Side-chain requirements for a nanobody against Hsp15

A binder at this site had to cover exposed hydrophobic side chains while accommodating the polar and charged groups around them, which are costly to remove from water unless they find new partners. The site lay on the ribosome-associated heat shock protein Hsp15 from Sphingorhabdus, where a short helix, a strand and neighbouring loops placed leucine and phenylalanine among serine, glutamine, glutamate and arginine. All structures and binding changes described here were predicted by computation, and none was confirmed by measurement.

The target sequence was: MRIDKLLFFLRLAKSRSLALSWAEAGHIRLNGRRIEKGSAAVRIGDIITMPLGDAVLTLKLLSVPVRRGPASEAQLFYQRID

The starting nanobody was: QVKLEESGGGLVQAGGSLRLSCAASGRTSSIKAVGWFRQTPGKERELVAAIDLGGGRPHYADSVKGRFTISRDNAKSTVYLQMNSLKPEDTAVYYCAAASSSSYGVYWGPGTQVTVSS

Structure prediction before any mutation:
């Protein structure tokens, strides 16, 4: 799954275009590597670092969502690790 | 703090059925969603089914859709996974996971083994 779609489905970004802009601006790390495209592929077990207000969120992907579900359902798909 | 305990695992013939239970105790009012994950050796856990305790349609992995049903019992703080038409590829340790209202993480149960023989 593309990381911009993932962040949107998990309600970690309010829109897919916002998630895309984070990726294009170099604000997202995937397994410690900075990415520059919203099309970067993600899979179960990946470590994602992304903006959260004035700070950063580091999370482990527990599963790949198939829909933009309720926020509480989305929490089952990742684990904060920082 | 939330404690989860799974039960109902075991050995079953292909085509058979099992019902897993996830009993929650402790600060259960903070739980907003419950999911079942499964794991085979050498692989990451995968989400099998999820239910939002505020309502709505449950989520299922494509590999179990139509065969597995997640449900809950409000009187007992228990979530169930009914597993029908079991296949050898369903063999795994099954974990219950609960999402709380204020964290970016989940509480885990210790897991229960499900083994499906051909």
């Amino acid at each position: 799954m593309r990381i911009d779609k993932l962040l949107f489905f998990l309600r970690l970004a309010k829109s897919r275009s916002l998630a895309l802009s984070w990726a294009e601006a170099g604000h997202i790390r995937l397994n410690g590597r900075r990415i520059e495209k919203g099309s970067a592929a993600v899979r179960i077990g990946d470590i994602i670092t992304m903006p959260l207000g004035d700070a950063v969120l580091t999370l482990k992907l527990l599963s790949v969502p198939v829909r933009r579900g309720p926020a509480s359902e989305a929490q089952l798909f990742y684990q904060r690790i920082d | 703090q939330v404690k989860l305990e799974e039960s109902g695992g075991g050995l079953v013939q292909a085509g058979g059925s099992l019902r897993l239970s996830c009993a929650a105790s402790g600060r259960t009012s903070s739980i907003k969603a419950v999911g079942w994950f499964r794991q085979t050796p050498g692989k990451e856990r995968e989400l099998v089914a999820a239910i939002d305790l505020g309502g709505g349609r449950p989520h299922y992995a494509d590999s179990v859709k139509g065969r597995f049903t997640i449900s809950r019992d409000n009187a007992k703080s228990t979530v169930y996974l009914q597993m029908n038409s079991l296949k050898p590829e369903d063999t795994a340790v099954y974990y219950c996971a609960a999402a709380s209202s204020s964290s970016y993480g989940v509480y885990w149960g210790p897991g229960t083994q499900v083994t499906v023989s051909s």

Residues were numbered sequentially along each chain, without an antibody numbering scheme. In the starting model, the nanobody's framework residues Phe37 and Trp108 rested on target Leu62, Leu47 on target Phe77, and Glu44 on target Ile44. Its three binding loops, CDR1 to CDR3, met the target helix around Ser72 and Leu76, and CDR3 continued along the strand from Tyr78 to Arg80. At each step a script made substitutions in the working design, meaning the best nanobody found up to that point.

The first step combined K32H, G35V and A97Y. Lys32 in CDR1 grazed target Ser72, while Gly35 in CDR1 and Ala97 in CDR3 lay just within reach of target Leu76. Predicted binding deteriorated sharply against the working design. No reliable pose emerged, possibly because larger side chains at 35 and 97 crowded the space for Leu76.

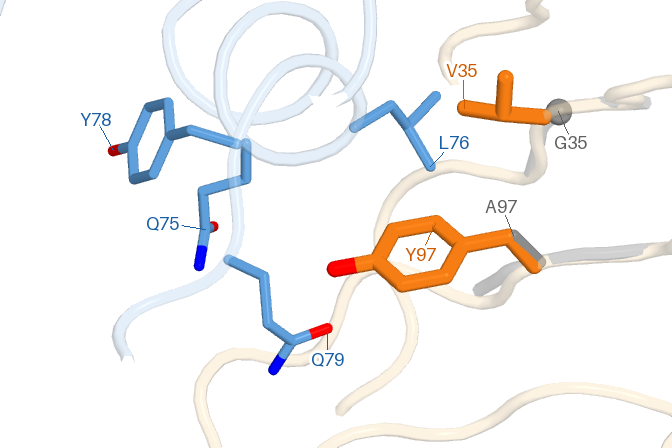
A97Y and G35V are overlaid on the earlier pose, with old side chains in gray, new ones in orange and target Gln75, Leu76, Tyr78 and Gln79 in blue. Throughout, dashed lines are the polar contacts of just the one model drawn; the discussion ignores those that don't recur across predictions.

A99S and G105T altered CDR3, where Ala99 rested on target Gln75 and Leu76 and Gly105 brushed target Gln79 and Arg80. For this variant, the interface was predicted to bind about as well as before, and it was not adopted. Ser99 kept the packing and added a hydrogen bond to the backbone of target Ser72, Thr105 grazed target Gln79, and binder Val106 reached target Leu62. The added contacts may have been offset by the cost of burying polar groups.

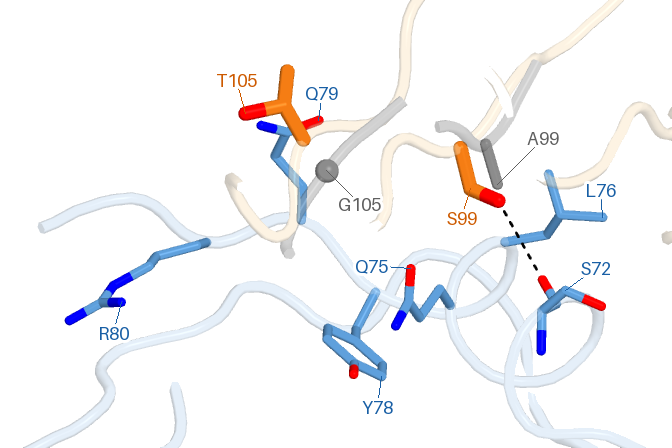
A99S and G105T are shown with target Ser72, Gln75, Leu76 and Gln79.

A99Q, S103T and Y104R came next. Ala99 lay against the target helix and Ser103 grazed its Gln75, while Tyr104 packed against target Leu57, Tyr78 and Arg80 and shared a main-chain hydrogen bond with Arg80. When these were introduced, the modelled complex was weaker. Gln99 hydrogen-bonded to target Gln75, but Arg104 lay near target Arg80, and binder Val106 lost its backbone bond to target Gln79. Repulsion between the arginines plausibly loosened CDR3 from the strand.

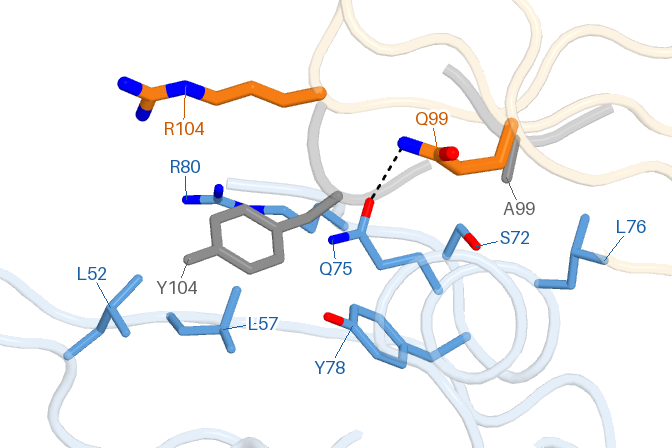
Y104R and A99Q are shown with target Leu57, Gln75, Tyr78 and Arg80.

D52W and A99T replaced the helix-facing Ala99 and the CDR2 residue Asp52, which lay against target Pro70 and hydrogen-bonded to target Ser72. Computed binding fell below that of the working design. Trp52 preserved both contacts, Thr99 bonded to the Ser72 backbone, and binder Leu47 reached target Ser63. However, binder Tyr104 and Val106 lost their backbone bonds to the strand, and Val106 left target Leu76, suggesting that bulk at the helix was accommodated at the expense of CDR3.

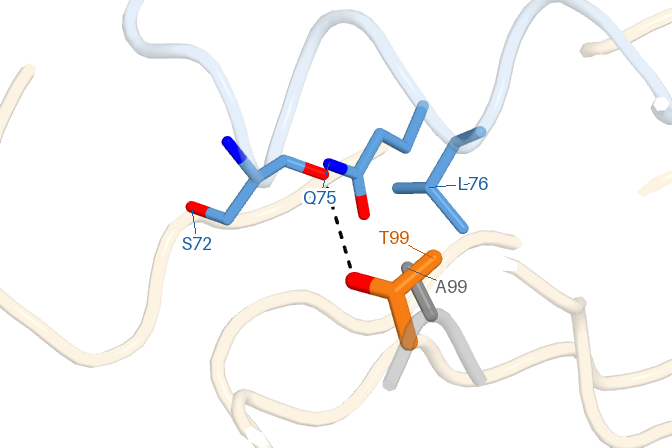
A99T is shown with target Ser72, Gln75 and Leu76.

K32T, Y104V and V106H changed Lys32 near target Ser72, Tyr104 on the strand, and Val106, which touched target Leu76 and bonded to Gln79. The resulting interface was predicted to bind worse. Thr32 remained peripheral, and His106 kept the Leu76 contact while bonding to the backbone of target Gln75 and Tyr78. Val104 retained only packing on target Arg80, and binder Ala99 lost target Gln75, so the new bonds apparently did not repay the losses.

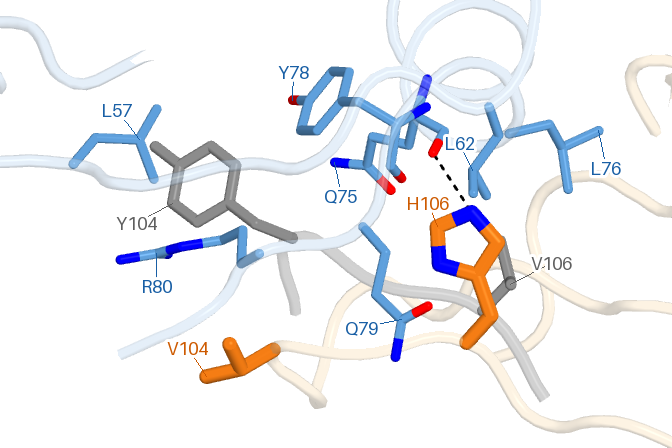
V106H and Y104V are shown with target Gln75, Leu76, Tyr78 and Arg80.

A97E and V106E placed glutamates at two positions facing target Leu76, which Ala97 touched lightly and Val106 more fully. With this pair, the predicted complex was far weaker. It had no dependable pose, and a likely reason was the cost of burying carboxylates against a leucine, which cannot compensate their charge.

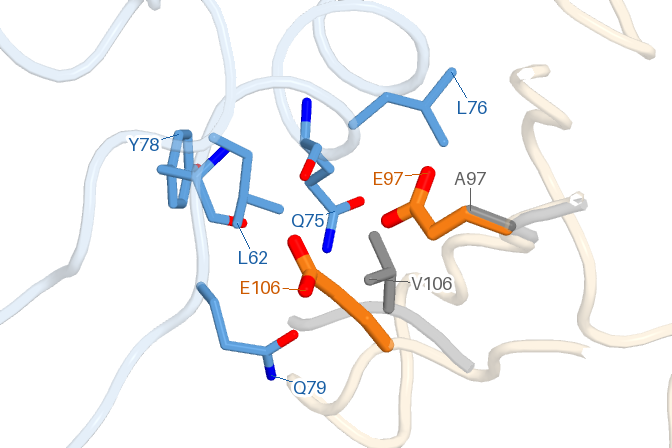
V106E and A97E are overlaid on the earlier pose near target Leu62, Leu76 and Gln79.

A99R and Y104R put arginines where Ala99 met the target helix and Tyr104 met the strand. Binding was predicted to deteriorate. Arg99 kept the helix packing and hydrogen-bonded to target Gln75, while Arg104 formed a salt bridge with target Asp82 but also lay against the positive Arg80. Binder Val106 again lost its bond to target Gln79, consistent with arginine at 104 disturbing the fit along the strand.

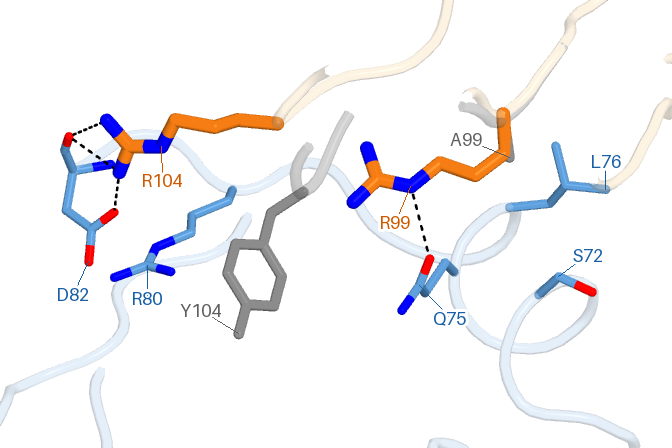
Y104R and A99R are shown near target Gln75, Arg80 and Asp82, with the old binder laid onto the new pose.

G35V, A97M and Y104F enlarged Gly35 and Ala97, both at the margin of target Leu76, and removed the hydroxyl from Tyr104 on the strand. For this variant, the interface was expected to bind far worse. The nanobody could not be placed with confidence. Because Y104F was conservative, crowding at 35 or 97 seemed the likelier cause, although neither was tested alone.

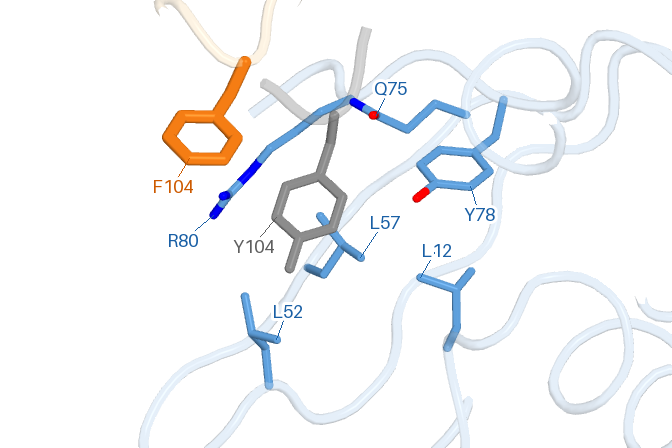
Y104F is overlaid on the earlier pose near target Leu57, Tyr78 and Arg80.

H59N was paired with A99Y. His59 in CDR2 lightly touched target Val66, Arg67, Glu73 and Phe77, and Ala99 sat on target Gln75 and Leu76. Once both were introduced, the computed complex was much weaker. No trustworthy pose remained to explain this, although a tyrosine ring may have been too large for the space an alanine had filled.

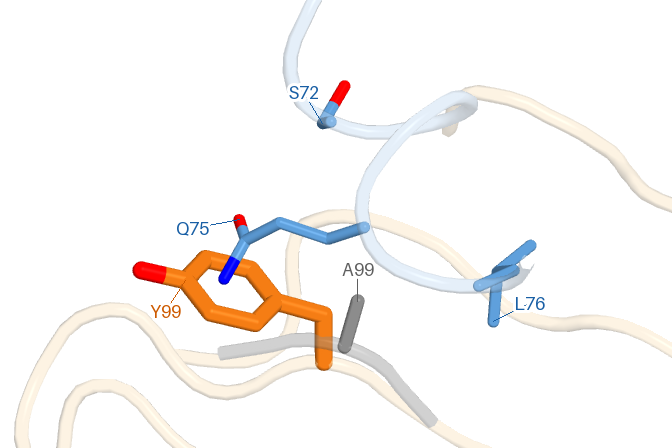
A99Y is overlaid on the earlier pose near target Ser72, Gln75 and Leu76.

S103R and G105H replaced small CDR3 residues that made only glancing contact, Ser103 with target Gln75 and Gly105 with target Gln79 and Arg80. Predicted binding dropped steeply, and the model settled on no clear arrangement. Added positive charge near Arg80 or an altered loop shape could have been responsible. Loss of glycine alone was a poor explanation, since a variant with Thr105 had held steady.

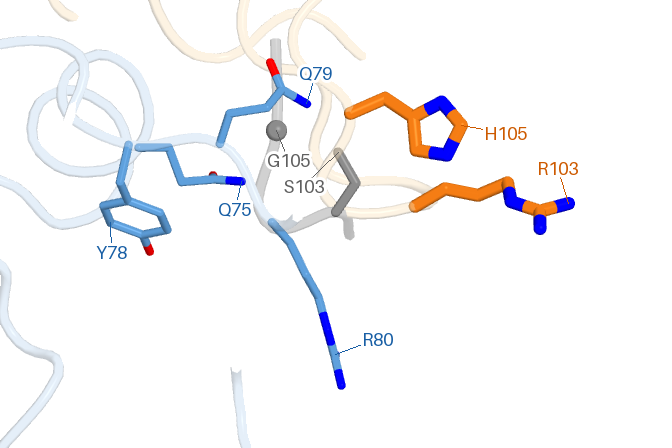
G105H and S103R are overlaid on the earlier pose near target Gln75, Gln79 and Arg80.

K32D, G35V and Y104V changed the residues beside target Ser72, Leu76 and Arg80, respectively. This interface was predicted to bind far worse, and its geometry was unresolved. An earlier Val104 variant had kept its pose, whereas none carrying Val35 had done so, which cast suspicion on position 35 without clearing the charge reversal at 32.

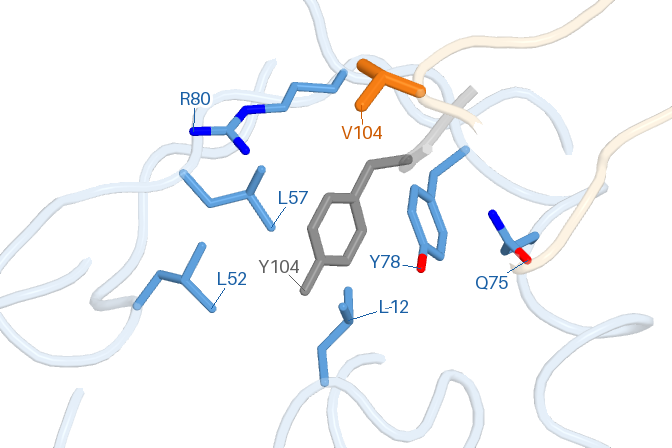
Y104V is overlaid on the earlier pose near target Leu57, Tyr78 and Arg80.

V34M and D52H altered Val34 in CDR1, which scarcely reached target Leu76, and Asp52, the partner of target Pro70 and Ser72. With these substitutions, the modelled complex was weaker. Met34 stayed marginal, His52 made no lasting contact, and the nanobody shifted, losing the Ala99 contact with target Gln75 and the Tyr104 backbone bond to target Arg80. The bond from position 52 to Ser72 may therefore have helped to hold the nanobody in register.

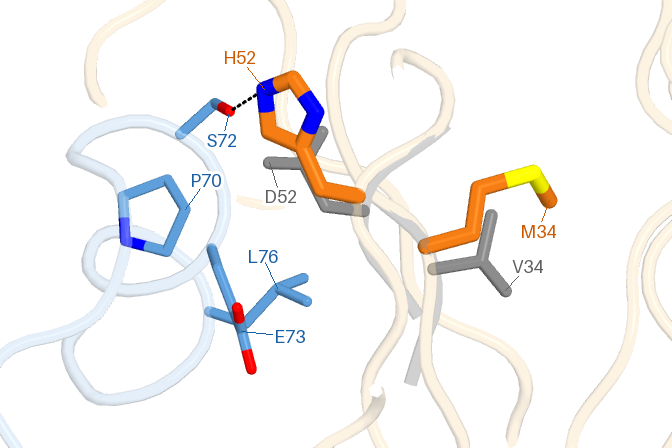
D52H and V34M are shown with target Pro70, Ser72, Glu73 and Leu76.

A33L and D52L introduced leucines where Ala33 in CDR1 rested on target Ser72 and Leu76 and Asp52 bonded to that same serine. Computed binding deteriorated greatly, leaving no credible pose. Leu33 probably crowded the helix, and a leucine side chain at 52 could not have supplied the hydrogen bond.

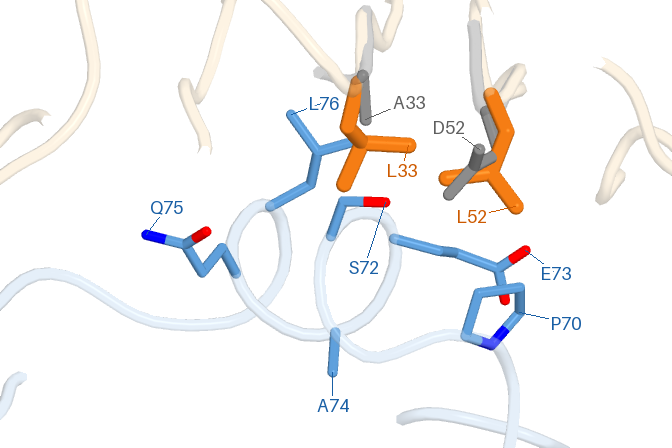
A33L and D52L are overlaid on the earlier pose near target Pro70, Ser72 and Leu76.

K32D, A33R and S103T changed Ala33 on the helix together with Lys32 and Ser103, which skimmed target Ser72 and Gln75, respectively. For this variant, the predicted interface bound far worse. Its contacts could not be assigned, but the result again suggested that there was little room for a long side chain at 33.

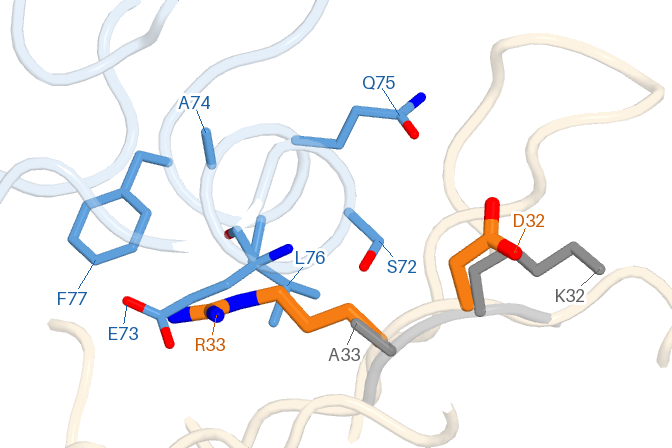
A33R and K32D are overlaid on the earlier pose near target Ser72, Glu73 and Leu76.

G35L, D52N and H59R involved Gly35 beside target Leu76, Asp52 on target Pro70 and Ser72, and His59 near target Arg67 and Glu73. When they were introduced, the complex was predicted to be much weaker and had no well-defined pose. Bulk at 35 was again a plausible cause, though the lost charge at 52 or repulsion between binder Arg59 and target Arg67 could have contributed.

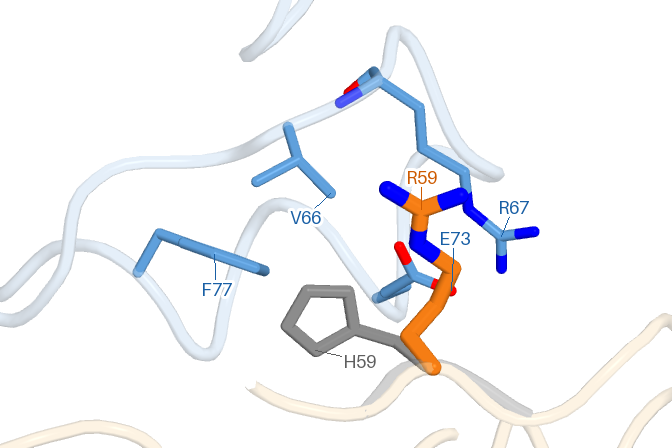
H59R is overlaid on the earlier pose near target Val66, Arg67, Glu73 and Phe77.

A33G, A99S and S101D followed. Ala33 lay on target Ser72 and Leu76, Ala99 lay on target Gln75 and Leu76, and Ser101 in CDR3 had no stable partner. Predicted binding improved, and this variant became the working design. Gly33 only brushed the helix, Ser99 kept its packing and bonded to the backbone of target Ser72, and Asp101 remained free of steady contact. Since A99S had brought no net gain alongside G105T, its bond could not simply be credited. Extra room at 33, or negative charge near an arginine-rich target, may also have helped.

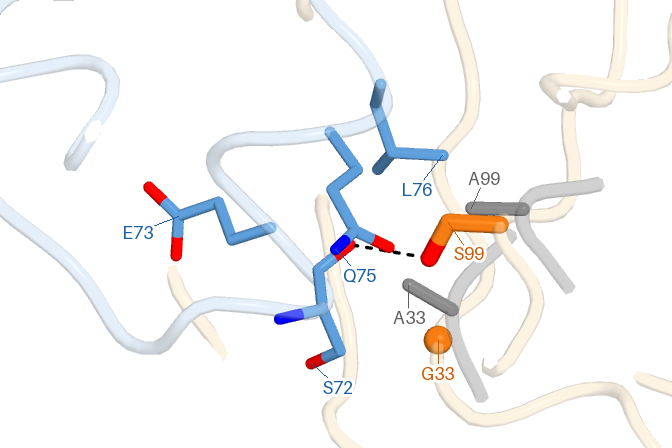
A99S and A33G are shown with target Ser72, Glu73, Gln75 and Leu76.

S102D and Y104L were made on this new background, in which Ser102 had no persistent contact and Tyr104 packed against target Arg80 and made a backbone bond to target Gln79. The interface was predicted to bind better, and both substitutions were carried forward. Asp102 found no steady partner and Leu104 only grazed Gln79 and Arg80, while binder Ser99 gained packing on target Ser72. These contacts did not readily explain the gain, which may have reflected long-range attraction or better seating of CDR3 on the helix.

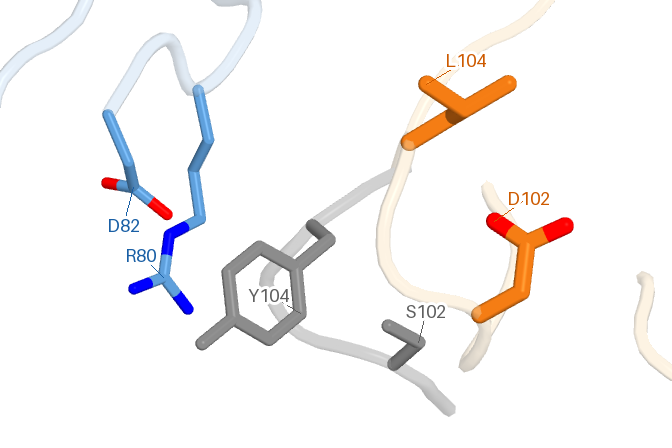
Y104L and S102D are shown with target Arg80 and Asp82.

K32D, S99R and S100D replaced Ser99, now fitted against target Ser72, Gln75 and Leu76, along with Lys32 and Ser100 at the fringes of Ser72 and Gln75. With these changes, the computed complex was far weaker than that of the working design. No reliable pose was found. Arginine removed the serine hydroxyl and probably crowded the helix, and further acidic residues were evidently no guarantee of improvement.

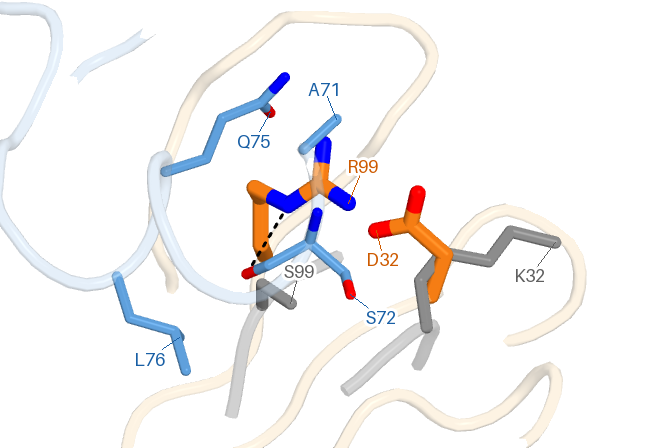
S99R and K32D are shown with target Ala71, Ser72, Gln75 and Leu76.

H59Y, S100T and G105H changed His59, which in the working design packed against and hydrogen-bonded to target Arg67, and two residues that skimmed target Gln75. Binding was predicted to deteriorate severely. Tyr59 lay on target Val66 and Glu73 instead, while Thr100 and His105 made only slight contact. Binder Leu104 gained packing on target Arg80, and Val106 traded packing on target Gln79 for a backbone bond, but Ala50 and Ser99 lost their packing on target Glu73 and Ser72, respectively. Loosening at Arg67 and the helix probably outweighed the gains along the strand.

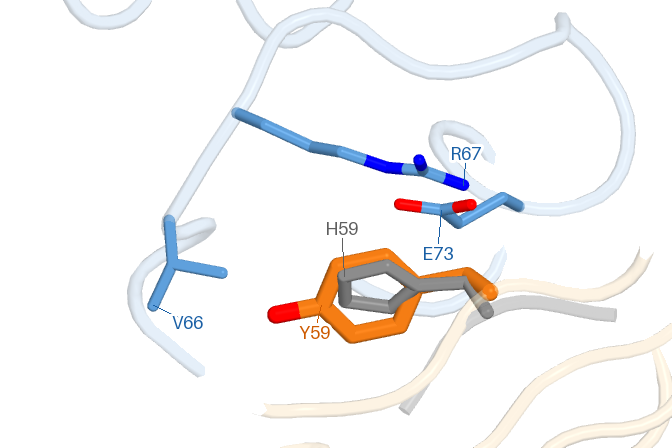
H59Y is shown with target Val66, Arg67 and Glu73.

The best design overall carried A33G, A99S, S101D, S102D and Y104L. It was predicted to bind far better than the starting nanobody, with moderate confidence in the modelled interface.

Its sequence was: QVKLEESGGGLVQAGGSLRLSCAASGRTSSIKGVGWFRQTPGKERELVAAIDLGGGRPHYADSVKGRFTISRDNAKSTVYLQMNSLKPEDTAVYYCAASSDDSLGVYWGPGTQVTVSS

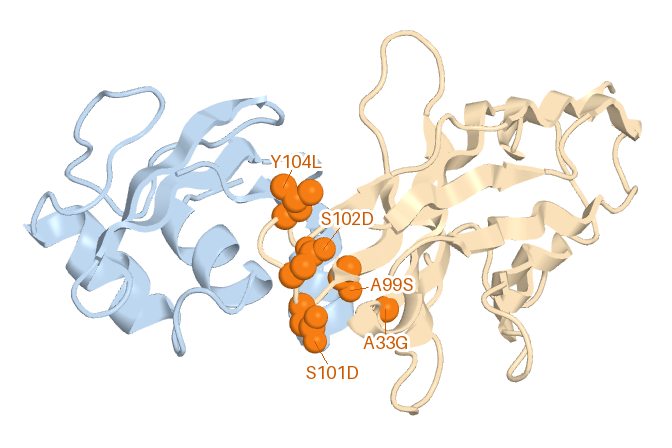
The whole final complex is shown with the target in pale blue, the binder in pale orange and the side chains that differ from the start as orange spheres.

Taken together, the predictions favored a hydrophobic surface over the target's nonpolar patch, with binder Phe37 on target Leu76 and Phe77, Leu47 on Glu73 and Phe77, Val106 on Leu76 and Gln79, and Trp108 on Leu62. Around it they favored compact hydrogen-bonding side chains, namely binder Asp52 for target Ser72, Ser99 for the backbone of that serine, and His59 for target Arg67. Binder Glu44, Arg45 and Ala50 added contacts with target Ile44, Ser63 and Glu73, respectively, although neither Ala50 nor these framework positions was ever varied.

The predictions also favored small binder residues facing the helix, with glycine or alanine at 33, glycine at 35 and alanine at 97. Aspartates at 101 and 102 and leucine at 104 belonged to the improved designs, so an aromatic ring on the strand was not required. The changes to avoid were bulk at 33, 35, 97 or 99, glutamates facing target Leu76, arginine at 104 beside target Arg80, histidine at 105, and the replacements tried for Asp52 and His59. Because every substitution was made in combination with others, these preferences remained inferences from recurring patterns in the predictions.